Mutating a minibinder against a DUF4258 domain-containing protein

The target was a DUF4258 domain-containing protein from Gammaproteobacteria.

Target sequence: MDENNQPIVTFPLQDKVAKQIIRDLASNQTHKVRFGQHAKQRMTERNVTIRQVFDVLKSANSYFTERPHLTPGGSWKCNLLGIAAGERIEVVIDLKECETEPNAYIVTVMVK

Starting binder: QAAGMTDGERFLLLLFDAESDDPEEFLREIRRLFPGWSADELASAERNVREDFRERAEFRAAKAA

Modelled complex:
């Protein structure tokens, strides 16, 4: 029985499970979230803050515009869209090591 | 606002704004600022920092070319 409230990972990675992993990382394990340099550049150009991105990652109202799909490297890539501080923000996420030590790489951020 | 910034968010802000090219200098400061992190948390943060600084150097080199 899972006593630490971690998501139960099943494969292929279901949308619900992916959202649970993303929310847990953003809420409880932010040191396992890394921003790619392209994402940082986009955030600077569009005045998107780290808090706005994390609000999208944590929000129950955010939804996938690109569902998790398996990459050749064994990670799961997806796009999550939500609203933070009045902006529609889409976050492209590469979820790595979902079976063992989940961590996230933020590939890019787009303002819609 | 009532909502505060978590230690993880604070870490990412510091990393995001870091101007140094020296990851070891940054990591020394992180260890000082976040003494309550477990060994696993620190190991993950160190991996994050080293990969970020590596990618940062590559990105700057590509822009200078």
């Amino acid at each position: 029985m899972d006593e630490n409230n971690q998501p139960i990972v099943t494969f292929p990675l279901q949308d619900k499970v992916a959202k649970q992993i993303i929310r847990d990382l953003a809420s409880n394990q932010t040191h396992k979230v890394r921003f790619g340099q392209h994402a940082k550049q986009r955030m600077t150009e569009r005045n998107v803050t780290i808090r706005q991105v994390f609000d999208v990652l944590k929000s129950a109202n955010s939804y996938f515009t690109e569902r998790p799909h398996l990459t050749p490297g064994g990670s799961w890539k997806c796009n999550l869209l939500g609203i933070a501080a009045g902006e529609r923000i889409e976050v492209v996420i590469d979820l790595k090591e979902c079976e063992t030590e989940p961590n996230a790489y933020i590939v890019t951020v787009m303002v819609k | 606002q009532a909502a505060g910034m978590t230690d993880g968010e604070r870490f990412l802000l510091l990393l995001f704004d870091a101007e140094s090219d020296d990851p070891e200098e940054f990591l020394r400061e992180i260890r000082r600022l976040f003494p309550g992190w477990s060994a696993d948390e620190l190991a993950s943060a160190e991996r994050n920092v080293r990969e970020d600084f590596r990618e940062r150097a590559e990105f700057r080199a590509a822009k200078a070319a």

Every structure and outcome here was computed, so the verdicts reflect predicted interfaces and not measured affinities.

The first variant put threonine in place of the binder's Arg56, and the predicted consequence was weakened binding. Arginine had sat close to the target's Lys40, a like charge. Threonine removed that pairing and hydrogen-bonded to target Gln37, but binder Asp52 lost its own bond to Gln37. Relieving an apparent repulsion was not enough, and the starting design remained the current lead.

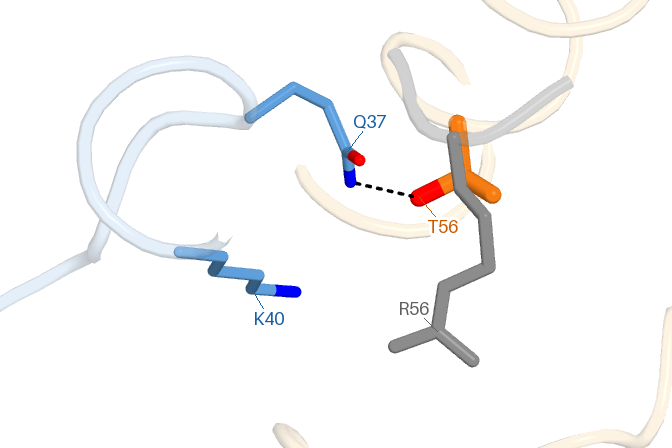
Threonine in place of Arg56 near target Gln37 and Lys40, with the old side chain gray, the new one orange and target residues blue. Throughout, dashed lines are the polar contacts of just the one model drawn; a bond that most other predictions lack is treated as absent in the text.

The change to methionine in place of Leu42, in the binder's third helix, was predicted to be neutral for binding. Neither hydrophobic side chain made steady contact with the target, and the mutation was not kept.

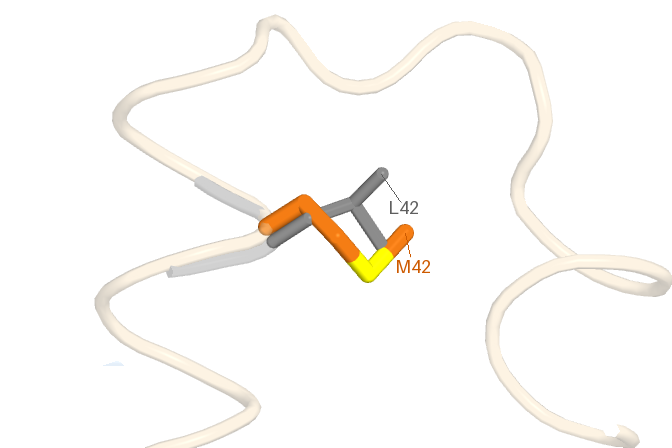
Methionine in place of Leu42, with no target residue near enough to draw.

With tyrosine in place of Glu55, the binder was predicted to be far inferior. The glutamate had formed a salt bridge with target Arg34, hydrogen-bonded to the Gln37 backbone and to Tyr105, and rested against both. The variant could not be docked with confidence. A bulky, uncharged ring probably could not stand in for a carboxylate at this polar site.

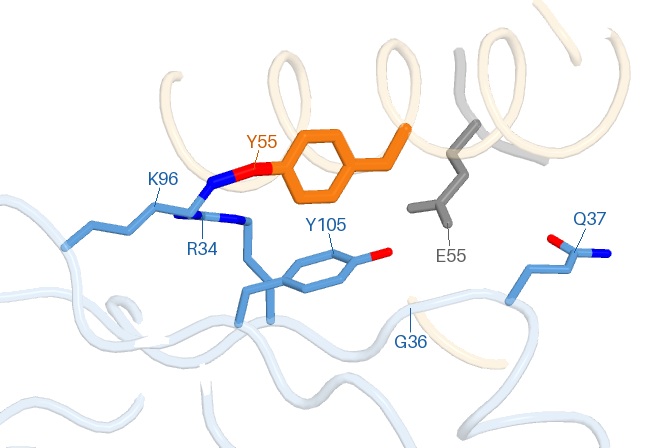
Tyrosine in place of Glu55, with target Arg34, Gly36, Gln37, Lys96 and Tyr105.

Next came valine in place of Asn48, and the expected consequence was weaker binding. Asparagine had hydrogen-bonded to the backbone of target His31 and Val33 while lying against Arg34. No reliable binding arrangement emerged for valine, whose side chain cannot make such bonds, so the amide likely helped position the helix.

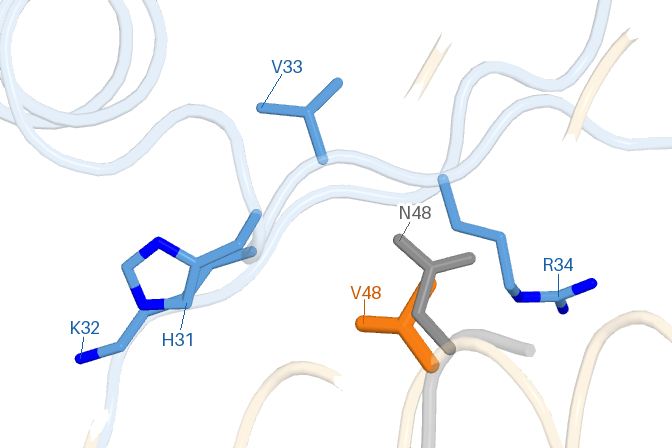
Valine in place of Asn48, with target His31, Lys32, Val33 and Arg34.

Combining leucine in place of Phe16 with asparagine in place of Lys63 hurt predicted binding. From the binder's first helix, Phe16 had reached target Lys40, Met43 and Ile50, whereas leucine touched only Lys40. Position 63 lost a faint contact with target Gln41. Elsewhere, binder Arg47 lost its salt bridge to Glu97, and binder Glu55 its bond to the Gln37 backbone. The missing ring was a plausible cause, though the mutations were not separated.

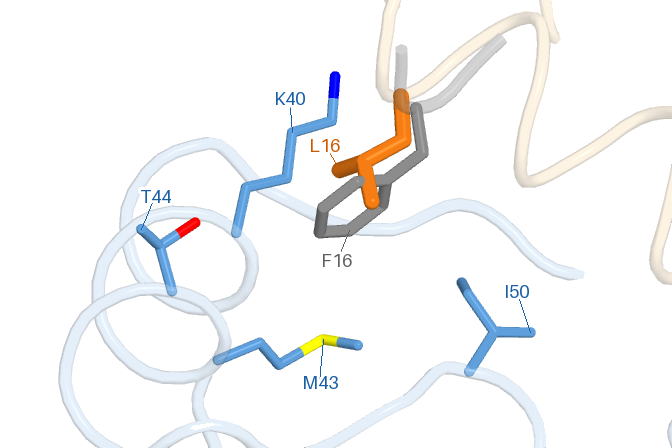
Leucine in place of Phe16, with target Lys40, Met43, Thr44 and Ile50.

With glutamine in place of Arg47 and tryptophan in place of Phe59, the binder was modelled as roughly equivalent. Glutamine gave up the salt bridge to target Glu97, while the larger ring at 59 kept target Gln37 and added His38. Binder Glu9 also settled against target Phe54. A loss and a gain may have cancelled, and the current lead stood.

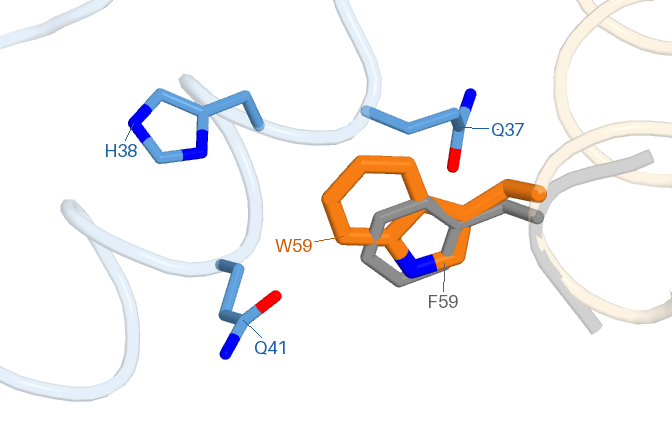
Tryptophan in place of Phe59, with target Gln37, His38 and Gln41.

For lysine in place of Ala3 plus aspartate in place of Glu51, the predicted consequence was preserved binding. The lysine, in a binder loop, only grazed target Arg51. The shorter aspartate still lay against target Arg34 but lost the salt bridge, suggesting that this bridge was dispensable here. Neither mutation was carried forward.

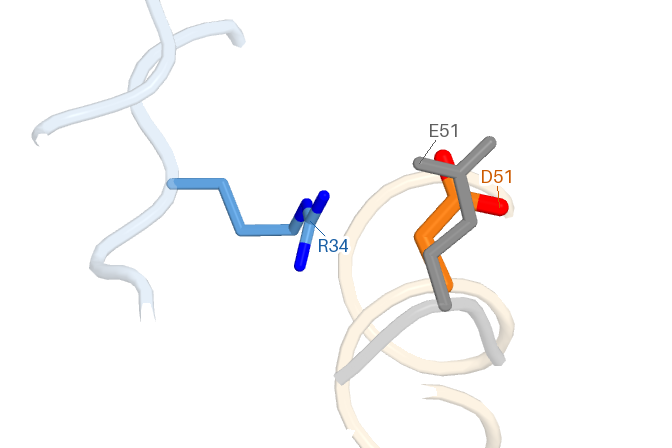
Aspartate in place of Glu51, with target Arg34.

The double change to tyrosine in place of Phe16 and aspartate in place of Glu55 was computed to be neutral. Tyrosine kept the old ring's partners, added target Phe35 and made a backbone hydrogen bond with Lys40. Aspartate held the Arg34 salt bridge but let go of Gln37 and Tyr105.

Other contacts shifted too. Binder Leu12 gained target Phe35, Leu13 lost Ile50, Ser44 traded His31 for a hydrogen bond to Glu101, and Asp52 lost its bond to Gln37. Retaining a ring and an acid may have preserved the essentials, but the current lead was unchanged.

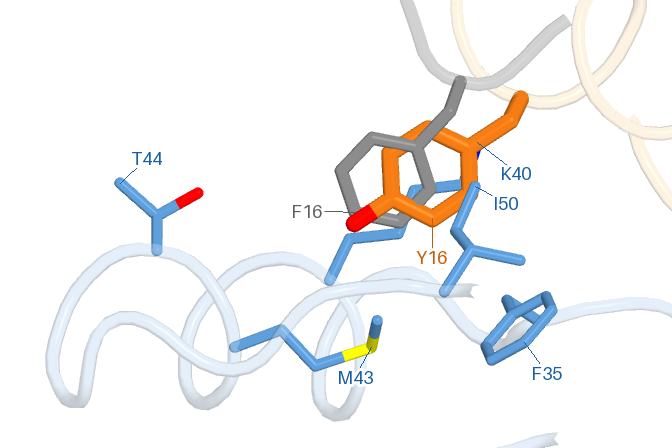
Tyrosine in place of Phe16, with target Phe35, Lys40, Met43, Thr44 and Ile50.

With threonine in place of Asp52, the binder was predicted to be superior. Aspartate's hydrogen bond to target Gln37 and salt bridge to Lys40 disappeared, and threonine merely brushed Arg34 and Gln37. However, binder Phe16 gained a backbone hydrogen bond with Lys40, and binder Glu55 came against Gly36. Perhaps a small neutral residue let its neighbors seat better. This variant became the current lead.

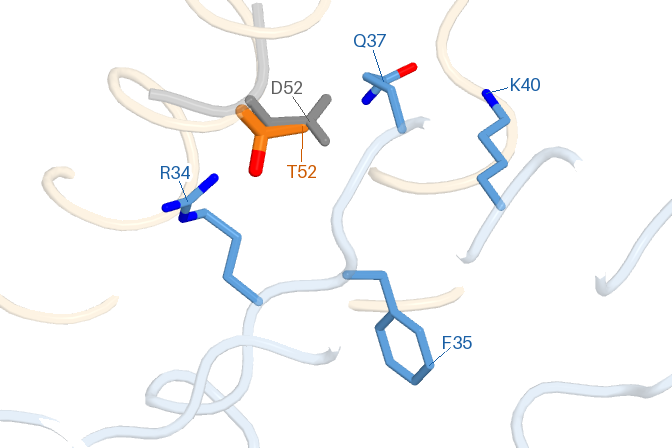
Threonine in place of Asp52, with target Arg34, Phe35, Gln37 and Lys40.

Phenylalanine in place of Met5 left predicted binding about where it was. The ring turned a glancing contact between this binder loop and target Arg51 into a fuller one. That apparently added little, and methionine stayed.

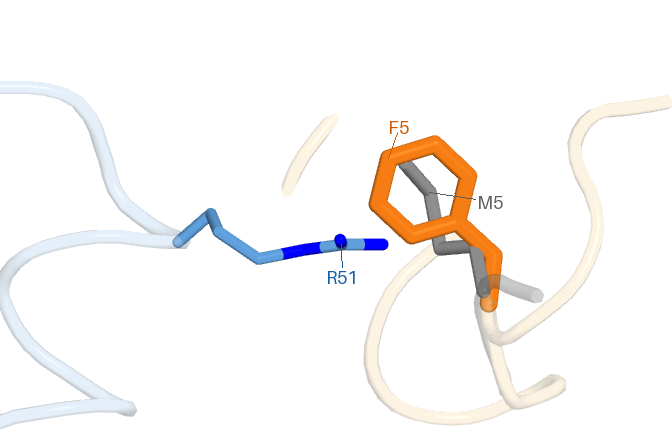
Phenylalanine in place of Met5, with target Arg51.

Pairing methionine in place of Glu41 with aspartate in place of Ser44 was neutral for modelled binding. Methionine leaned on target His31, which glutamate had only skimmed. Aspartate kept serine's contacts with His31 and Lys32 and added a salt bridge to the lysine. Exposed salt bridges compete with water, which might explain the lack of benefit. The pair was dropped.

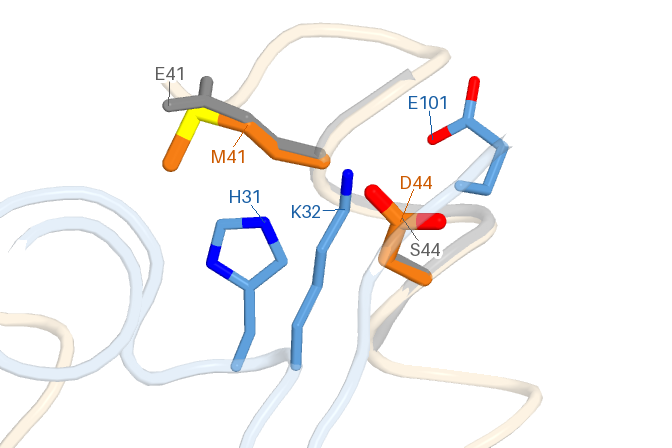
Methionine in place of Glu41 and aspartate in place of Ser44, with target His31, Lys32 and Glu101.

With threonine in place of Glu55, the binder was expected to be much inferior. The glutamate had engaged target Arg34, Gly36, Gln37 and Tyr105, and without it the complex could not be modelled confidently. Since tyrosine had also fared badly, while aspartate was tolerated alongside another mutation, negative charge looked like the main requirement.

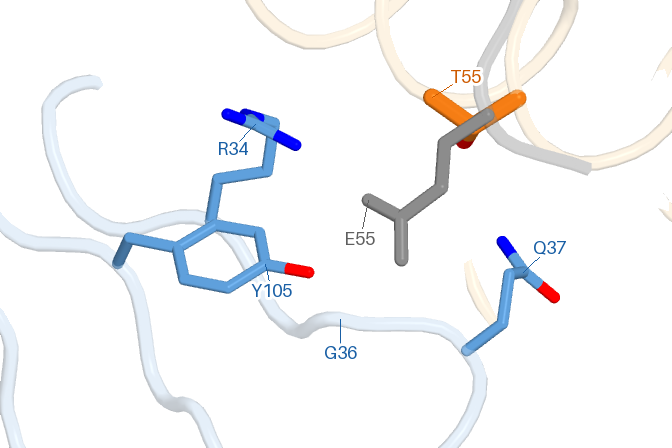
Threonine in place of Glu55, with target Arg34, Gly36, Gln37 and Tyr105.

For asparagine in place of Arg56, the computed consequence was greatly weakened binding. In the current lead, arginine lay against target Gln37, still near Lys40. Asparagine hydrogen-bonded to Gln37 instead, and binder Glu55 lost touch with Gly36. As with threonine at 56, a new hydrogen bond came with a poorer result. The long side chain may have mattered, though the contacts did not explain so large a drop.

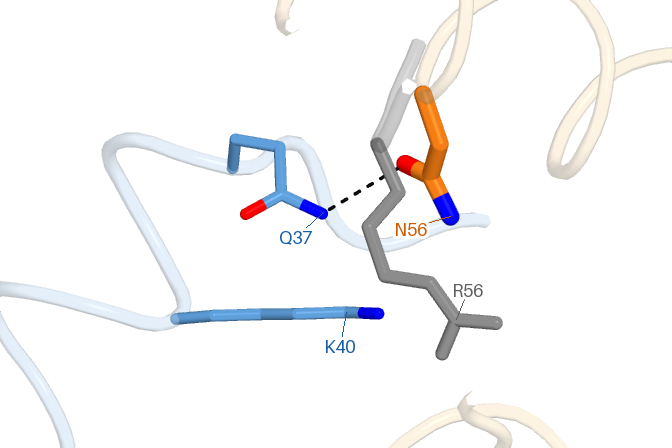
Asparagine in place of Arg56, with target Gln37 and Lys40.

The change to isoleucine in place of Phe16 hurt predicted binding badly. Isoleucine kept target Lys40 and Ile50, along with the backbone hydrogen bond, and added Phe35, but it lost Met43. Leucine had also missed Met43, while tyrosine reached it, so this patch seemed to need the length and flat face of an aromatic ring.

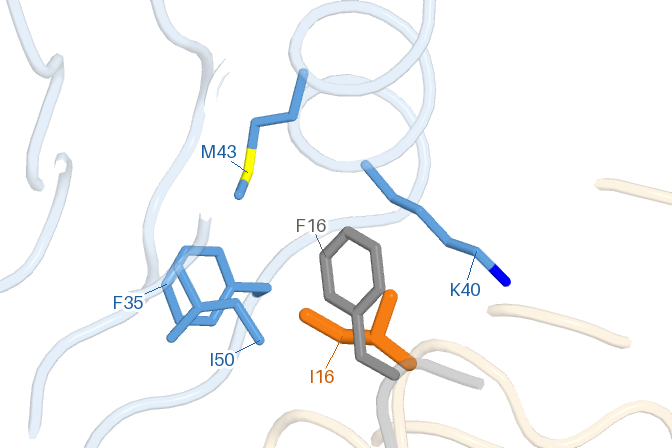
Isoleucine in place of Phe16, with target Phe35, Lys40, Met43 and Ile50.

With alanine in place of Val49, the binder came out equivalent in the prediction. Neither residue steadily touched the target, and binder Ser44 lost its contact with target His31 at no evident cost. Valine was retained.

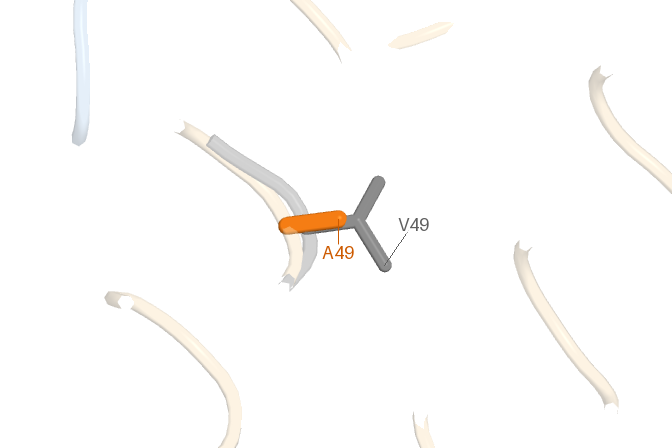
Alanine in place of Val49, with no target residue within drawing range.

Tryptophan in place of Phe59 was then tried alone, and the predicted consequence was strengthened binding. The broader ring again covered target His38 as well as Gln37, and binder Glu9 gained a salt bridge with target Arg51. The earlier paired variant may have hidden this benefit by removing Arg47, although it also lacked Thr52. The tryptophan joined the current lead.

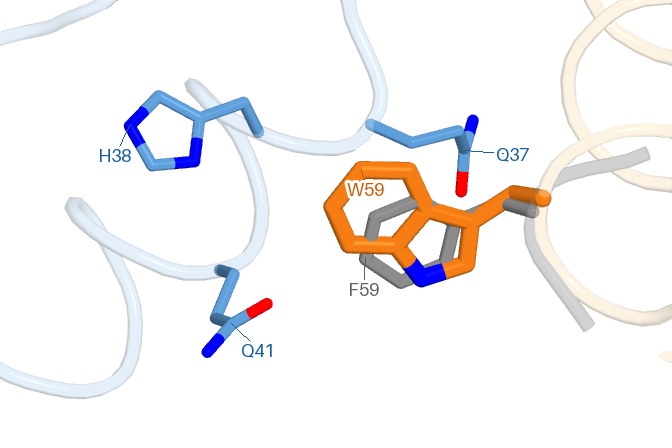
Tryptophan in place of Phe59, beside target Gln37, His38 and Gln41.

Introducing valine in place of Ala45 together with alanine in place of Arg54 helped predicted binding. Valine sat against target His31, which alanine had scarcely reached, while position 54 had no steady target contact before or after. The added nonpolar contact could have helped, as could alanine's preference for helices, but neither mutation was tested alone. Both were kept.

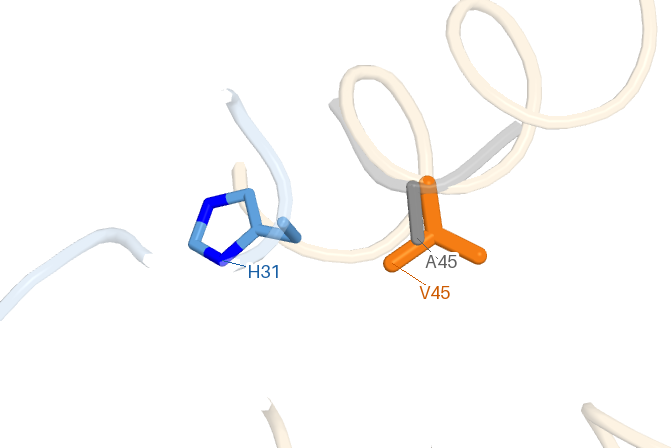
Valine in place of Ala45, with target His31.

That variant was the best overall, carrying Val45, Thr52, Ala54 and Trp59. It was predicted to bind far better than the start, with a confidently modelled interface.

Final binder: QAAGMTDGERFLLLLFDAESDDPEEFLREIRRLFPGWSADELASVERNVRETFAERAEWRAAKAA

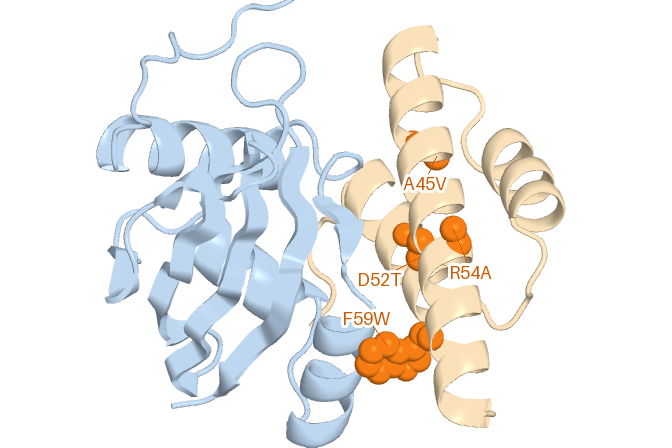
The final complex, with the target pale blue, the binder pale orange and side chains that differ from the start as orange spheres.

For this target, the predictions favored an aromatic ring at binder position 16 against target Phe35, Lys40, Met43 and Ile50, with binder Leu12 and Leu13 covering target Phe54 and Ile50. On the third helix, they favored asparagine at 48 to bond with the target's His31 and Val33 backbone, and an acid at 55 for Arg34, with glutamate also reaching Gln37 and Tyr105. They preferred threonine to aspartate at 52, arginine at 56, and tryptophan at 59 over the target's Gln37, His38 and Gln41. Valine at 45 against His31 was supported only together with alanine at 54.

The predictions argued against aliphatic residues at 16, valine at 48, uncharged residues at 55 and short polar residues at 56. Extra contacts from binder positions 5, 41 and 44 brought no apparent gain.